# Minibinder mutations against Yersiniaceae Hcp

The target was the type VI secretion system tube protein Hcp from Yersiniaceae.

Target sequence: MMFAYMWLKDENGEPVPGSVKEAGKEGSCEILGMDYDIGISANHDVQPPVLTRRRGPVHVEKPLDRATPWLQEAIDTGRKLGEIKIMCYRNEKARQEDQPFSMTFTGVQLTSIFVNIGPGFENGTPPHSMLETLGFRYDAFIWKDEQGDVVYEDPGDENPGEAA

Starting binder sequence: DIVKELIEKVREKLKEKDIIVVNYEDLKGKRVPVVLKGENILERLEKVLEELVNEGLEFIIMIFYGDDITAFIFINGKIYMFEIKN

Predicted complex (target, then binder):
């Protein structure tokens, strides 16, 4: 049961391979869930009300896979990723109208990784799940629809290094 | 000796060029990865495990070989082993 796939590139633009082997999605990571918070905050305690673009963090839940040790080392050492690209499908099975849309994050800094082990392992059976949840922030973001048209773009016109 | 038992179990599963990740929650509740690769990986793992066991911590050892994962989970004084083939 596949919903979304994630491709990772290191700071030099080189792929960090995941474990997906499905044709057309090779080298990706399976994505089981995603949350992100992109919005406009209005603070009425200041004048005029300040509208601030909020950028994450984004959270992604994925199975443990071959990309896991690279990601764990990257957060430990502060290593950045050049890109995270997520391709999303409406349905588990490809149909003519089931075209993917994409979200591309650039200038990515991992902020958290949590490993979660589901129940069952204490009874001598495989756990229901062995997952990790990645948290990250980004410098820029592009969201394209199923036709490849840009739906939303955060081009990073704000200075990410000094936005404190 | 739980550390020696874990080292022997890991040795049986270890292949060339494997990467070992030890994940645990420290006494302050912080999730901490330790990534081991390269030379003397078992000796370095043993040192890590000795510290964790001496502190009474629970942990997960993950061994990555390409797409395959072997996990050893140490919880409540017991060792559990699981394999994921991708």

All structures and binding effects described here are model predictions, not experimental findings.

## Trial 1: I60M/F64H/F82L

On neighboring binder strands, Ile60 lay against target Ile117, Phe64 against target Thr68 and Pro69, and Phe82 against target Phe121, Pro126 and Pro127. Changing all three gave a large predicted loss. No reliable binding pose emerged, and no one mutation could be blamed.

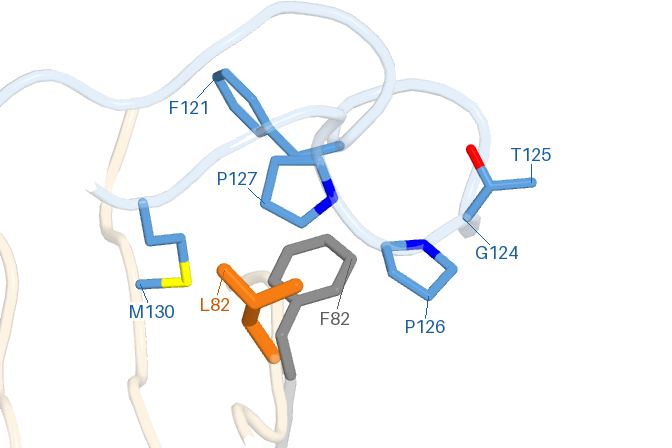
F82L overlaid on the earlier pose near target Phe121, Pro126 and Pro127, with the old side chain gray, the new one orange and target residues blue. Each close-up shows one of several predicted models, with close polar atoms joined by dashes; the text follows the consensus of the predictions, so the two can differ.

## Trial 2: N23R/F64L/D67H

Besides Phe64, this trial replaced binder Asn23, hydrogen-bonded to target Gln72, and the loop residue Asp67, which hydrogen-bonded to target Ser19 and formed salt bridges with target Lys21 and Arg66. The calculation strongly disfavored the set. The binder's placement became uncertain, perhaps partly because histidine lacks the negative charge those bridges need.

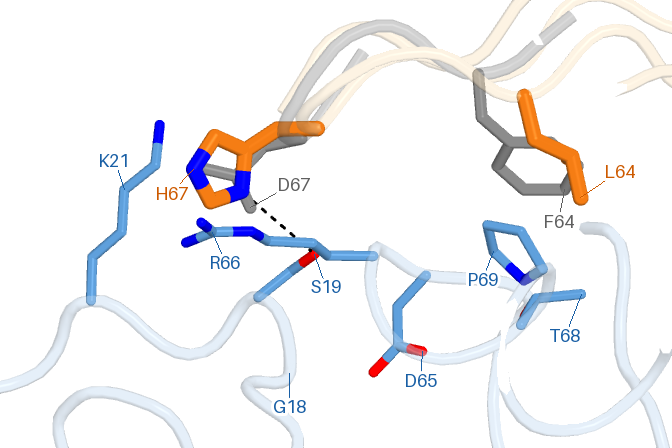
D67H and F64L with target Ser19, Lys21, Arg66, Thr68 and Pro69.

## Trial 3: P33N/F64W/F82I

Binder Pro33, on the second strand, rested on target Gln72 and was mutated along with Phe64 and Phe82. The variant ranked worse than the starting design. Without a dependable pose, the three effects could not be separated.

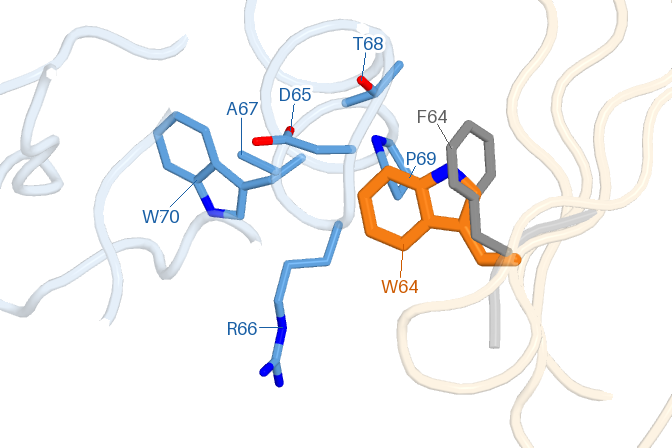
F64W overlaid on the earlier pose near target Thr68 and Pro69.

## Trial 4: D67Q

Binder Asp67, the partner of target Ser19, Lys21 and Arg66, was changed alone. The predicted effect was negative, and the complex was poorly defined. Glutamine can hydrogen-bond but is neutral, so the two basic target residues probably need an opposite charge here.

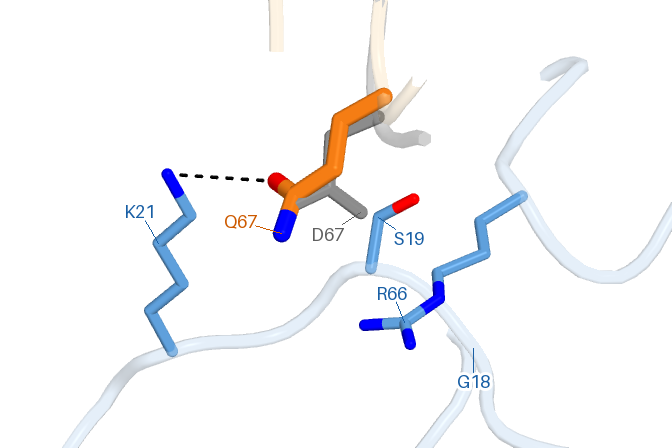
D67Q with target Ser19, Lys21 and Arg66.

## Trial 5: F82E

Glutamate replaced binder Phe82, the fifth-strand ring touching target Phe121, Pro126 and Pro127. This brought a predicted gain, and the variant became the current lead. Glu82 lay against target Met130 instead. The aromatic packing appeared dispensable, although the new contact did not explain the improvement.

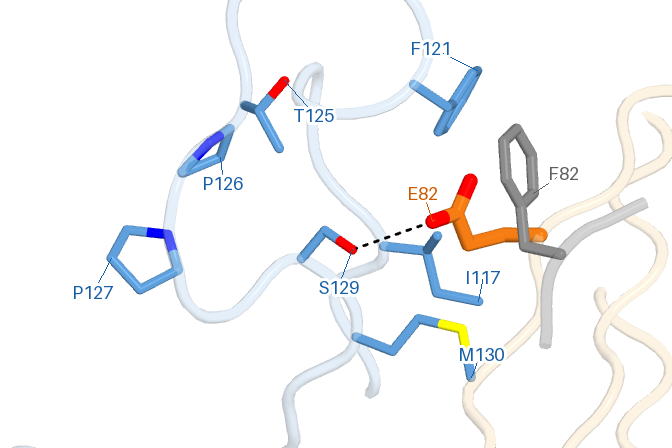
F82E with target Phe121, Pro126, Pro127 and Met130.

## Trial 6: V21H/I60V/I69Y

In the current lead, binder Val21 touched target Pro69 and Gln72, Ile60 touched target Ile117, and Ile69 touched target Leu64, Asp65 and Met130. Mutating them together was predicted to be highly deleterious. No clear pose was found; two rings in place of branched aliphatic side chains may have crowded the interface.

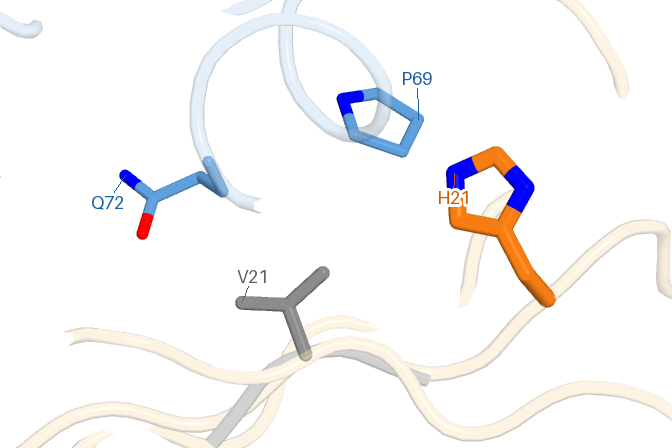
V21H overlaid on the earlier pose near target Pro69 and Gln72.

## Trial 7: N23F

On the binder's first strand, Asn23 hydrogen-bonded to Gln72 in a target helix. With phenylalanine there, the design ranked far worse and had no settled pose. The ring cannot make that hydrogen bond, which suggested that the position needs a polar group.

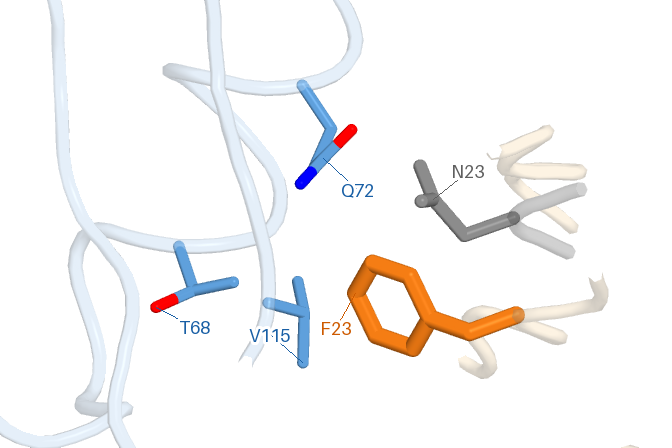
N23F with target Thr68, Gln72 and Val115.

## Trial 8: I60L/M62L/I69K

Binder Ile60 and Met62 met the target strand at Ile117 and Val115, respectively, while binder Ile69 lay against target Leu64, Asp65 and Met130. The predicted effect was strongly negative. The model could not place the binder with confidence. Burying lysine beside leucine and methionine could be costly, but that mutation was not isolated.

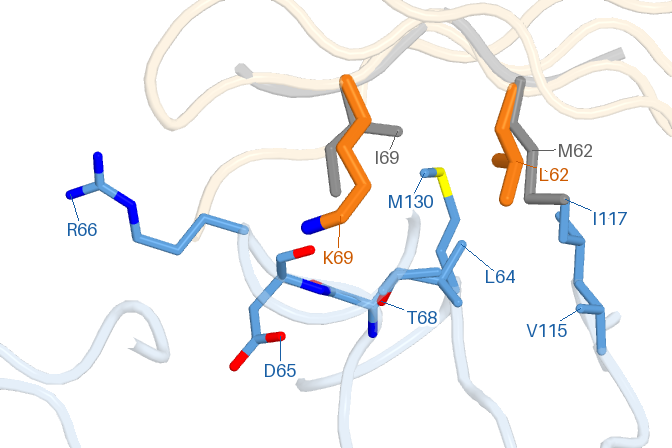
I69K and M62L overlaid on the earlier pose near target Leu64, Asp65, Val115 and Met130.

## Trial 9: F64H

Binder Phe64, which covered Thr68 and Pro69 in a target helix, was mutated by itself. A large predicted loss followed, with no trustworthy pose. Aromatic rings pack well on proline, and the smaller, more polar histidine probably covered this surface less effectively.

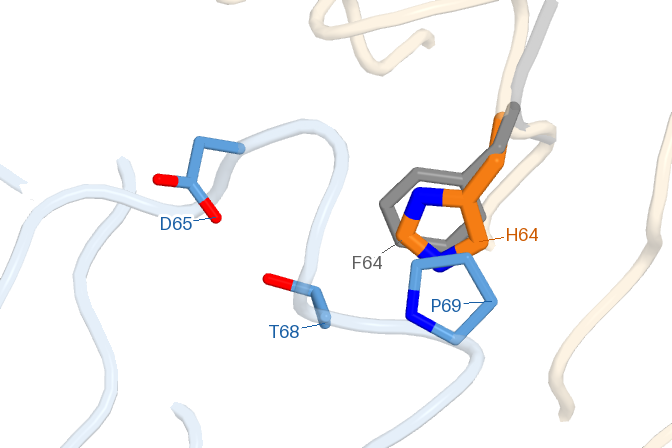
F64H overlaid on the earlier pose near target Thr68 and Pro69.

## Trial 10: N23K

Lysine took the place of binder Asn23, the hydrogen-bond partner of target Gln72. The calculation favored it, and the current lead now carried N23K/F82E. Lys23 kept the bond to Gln72 and added one to the backbone of target Ile113. Its long, flexible side chain probably let the amino group bridge the target's helix and strand.

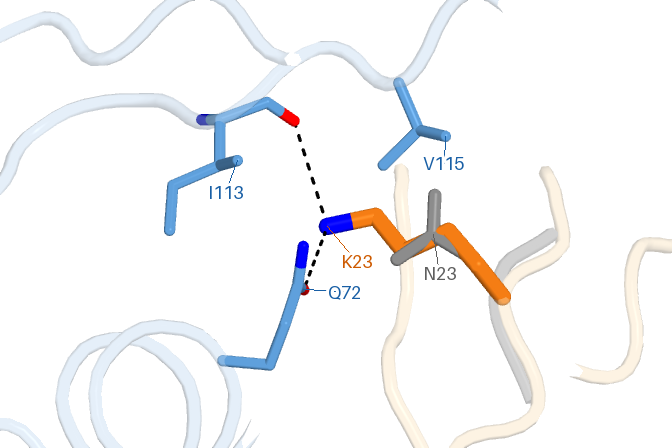
N23K with target Gln72, Ile113 and Val115.

## Trial 11: P33K/I60L/F64W

Binder Pro33 touched target Gln72 and Asp76 in the current lead, Ile60 touched target Ile117, and Phe64 touched target Thr68 and Pro69. The triple mutant ranked much worse. Its pose was unreliable, leaving the cause unknown, although each mutation had also appeared, or its position had been altered, in an earlier disfavored set.

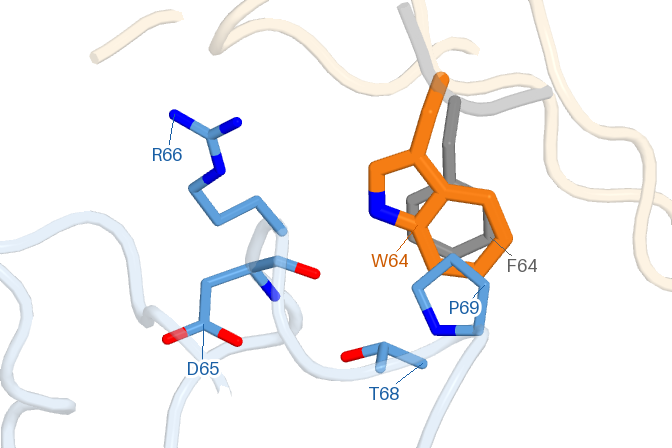
F64W overlaid on the earlier pose near target Asp65, Thr68 and Pro69.

## Trial 12: M62W

Binder Met62, on the third strand, rested on target Val115. Tryptophan was predicted to be strongly deleterious. It touched target Leu64 and Gln72 as well as Val115, and binder Asn86 gained contacts with target Ser19 and Lys21, but binder Ile73 lost target Ile117. The bulky ring may have shifted the binder's sheet, giving new contacts but a poorer fit.

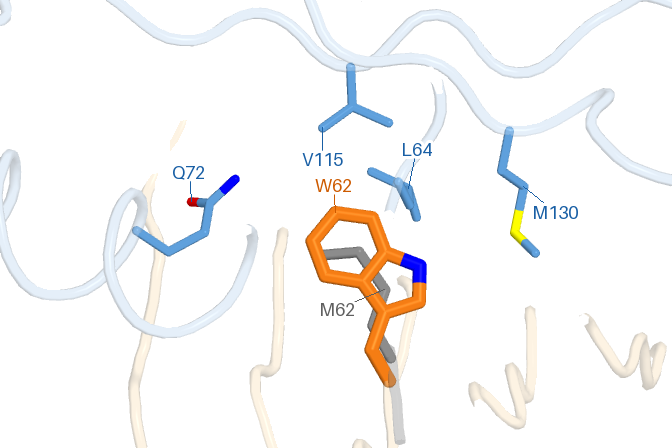
M62W with target Leu64, Gln72 and Val115.

## Trial 13: V35A/I69V/I84V

Three binder side chains were shortened: Val35, against target Gln72 and Glu73; Ile69, against target Leu64, Asp65 and Met130; and Ile84, also against Met130. The result was a large predicted loss and an uncertain pose. Together, the trims may have left gaps in the packing.

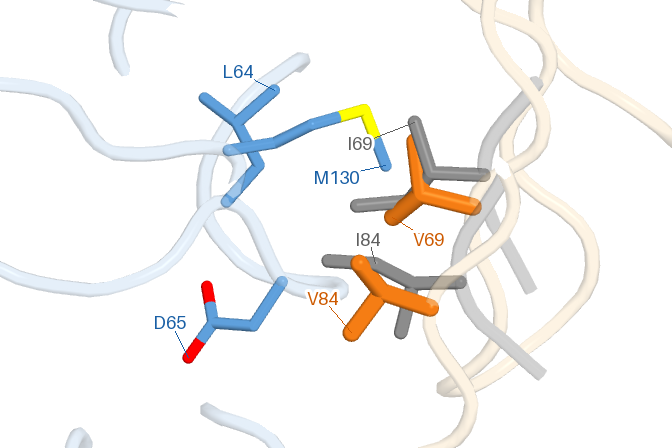
I69V and I84V with target Leu64, Asp65 and Met130.

## Trial 14: K23Y/I60W/E83L

Binder Lys23 bonded to target Gln72 and the Ile113 backbone, Ile60 lay on target Ile117, and Glu83 only grazed target Met130. The calculation heavily disfavored replacing them, and gave no convincing pose. Removing lysine's amino group and adding two large rings were both plausible causes.

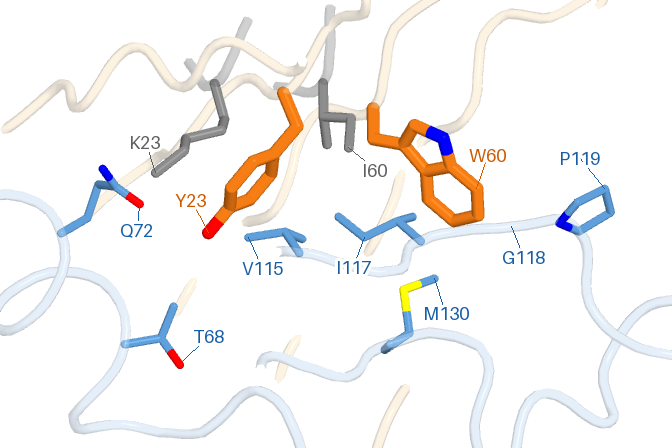
K23Y and I60W with target Gln72, Val115 and Ile117.

## Trial 15: R31E

Binder Arg31, on the second strand, leaned on target Phe114. Reversing its charge was predicted to be neutral, and the mutation was not kept. Glu31 touched the same ring, so the contact probably depended more on the side chain's carbon atoms than on its charge.

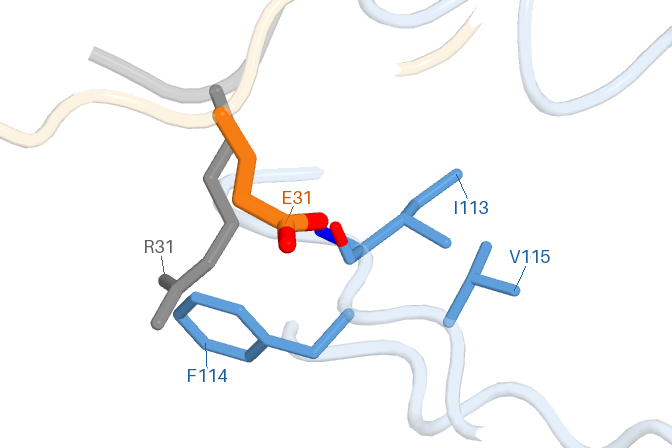
R31E with target Phe114.

## Trial 16: V35Y/I60L/E82M

Binder Val35 contacted target Gln72 and Glu73, Ile60 contacted target Ile117, and Glu82 now reached both Ile117 and Met130 of the target. The predicted effect was sharply negative, with no well-defined pose. Every set containing I60L had fared badly, but always with other mutations present.

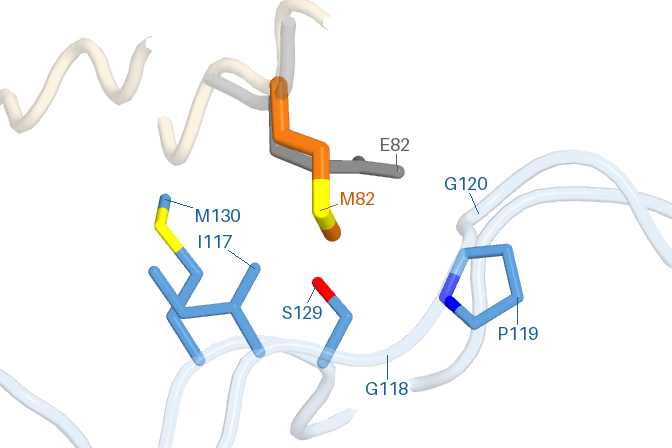
E82M overlaid on the earlier pose near target Ile117 and Met130.

## Trial 17: K37I

Lys37, in a binder loop, formed a salt bridge with target Glu73. Isoleucine ranked far worse and left the binding mode unresolved. A nonpolar side chain cannot pair with a carboxylate, so the loss of that bridge was the likely reason.

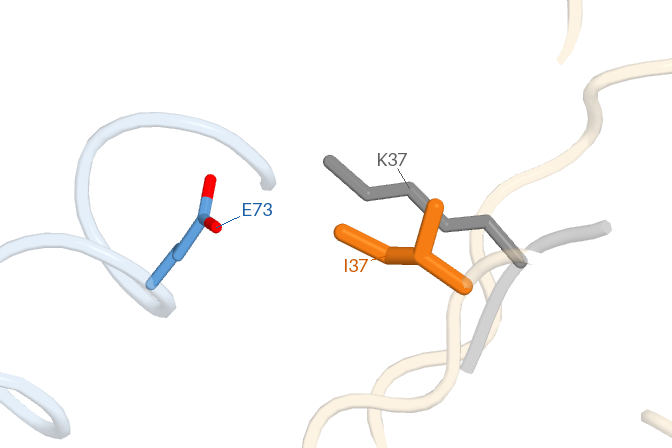
K37I with target Glu73.

## Trial 18: D18S/E51K/E82R

Binder Asp18, in a loop, and Glu51, in the second helix, had no consistent target contacts, while Glu82 lay against target Ile117 and Met130. The set was predicted to be beneficial and became the current lead. Ser18 and Lys51 made no consistent contacts either. Arg82 kept both partners, reached target Pro119 and Gly120, and hydrogen-bonded to the backbone of target Gly118. Its reach offered a plausible explanation, but the other two mutations also made the binder more positive and may have contributed.

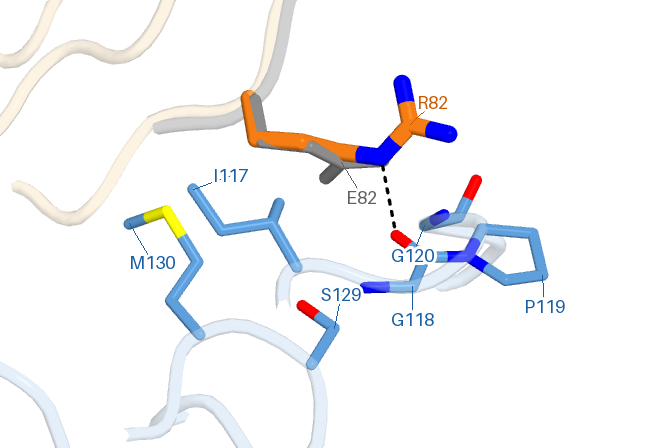
E82R with target Ile117, Gly118, Pro119, Gly120 and Met130.

## The resulting design

The best design carried D18S/N23K/E51K/F82R. It ranked far better than the start, and its interface was predicted with confidence.

Final binder sequence: DIVKELIEKVREKLKEKSIIVVKYEDLKGKRVPVVLKGENILERLEKVLEKLVNEGLEFIIMIFYGDDITAFIFINGKIYMREIKN

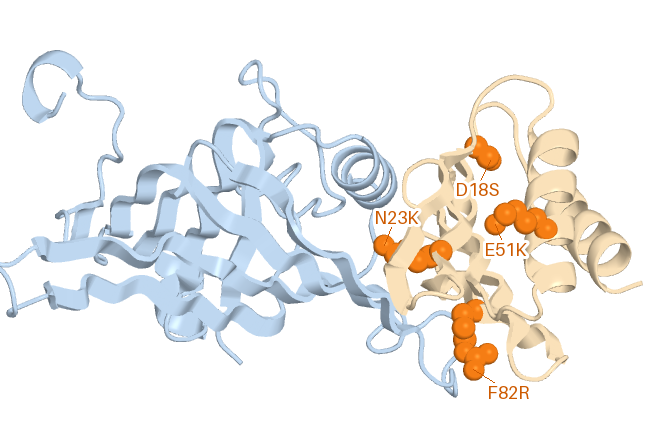
The whole final complex, with the target pale blue, the binder pale orange and side chains differing from the start as orange spheres.

## What the predictions favor against Hcp

The predictions favored a binder sheet with closely fitted nonpolar side chains. Binder Ile19, Val21 and Phe64 covered target Pro69, while binder Pro33 and Val35 lay along the helix around target Gln72. Binder Ile60, Met62 and Ile73 met target Val115 and Ile117, and binder Ile69 and Ile84 met target Met130. Single mutations supported phenylalanine over histidine at 64 and methionine over tryptophan at 62; evidence for the other sites came only from combinations or modelled contacts.

Among the binder's polar positions, the calculation preferred an acid at 67 for target Lys21 and Arg66, a base at 37 for target Glu73, and lysine at 23 to link target Gln72 with the Ile113 backbone. Position 82 ranked better with glutamate than phenylalanine, and the best design had arginine there, reaching the target's Gly118 loop. Position 31 tolerated either charge.

The predictions argued against removing either salt-bridging charge, putting phenylalanine at 23, adding bulk at 62, or changing several of the nonpolar packing residues at once.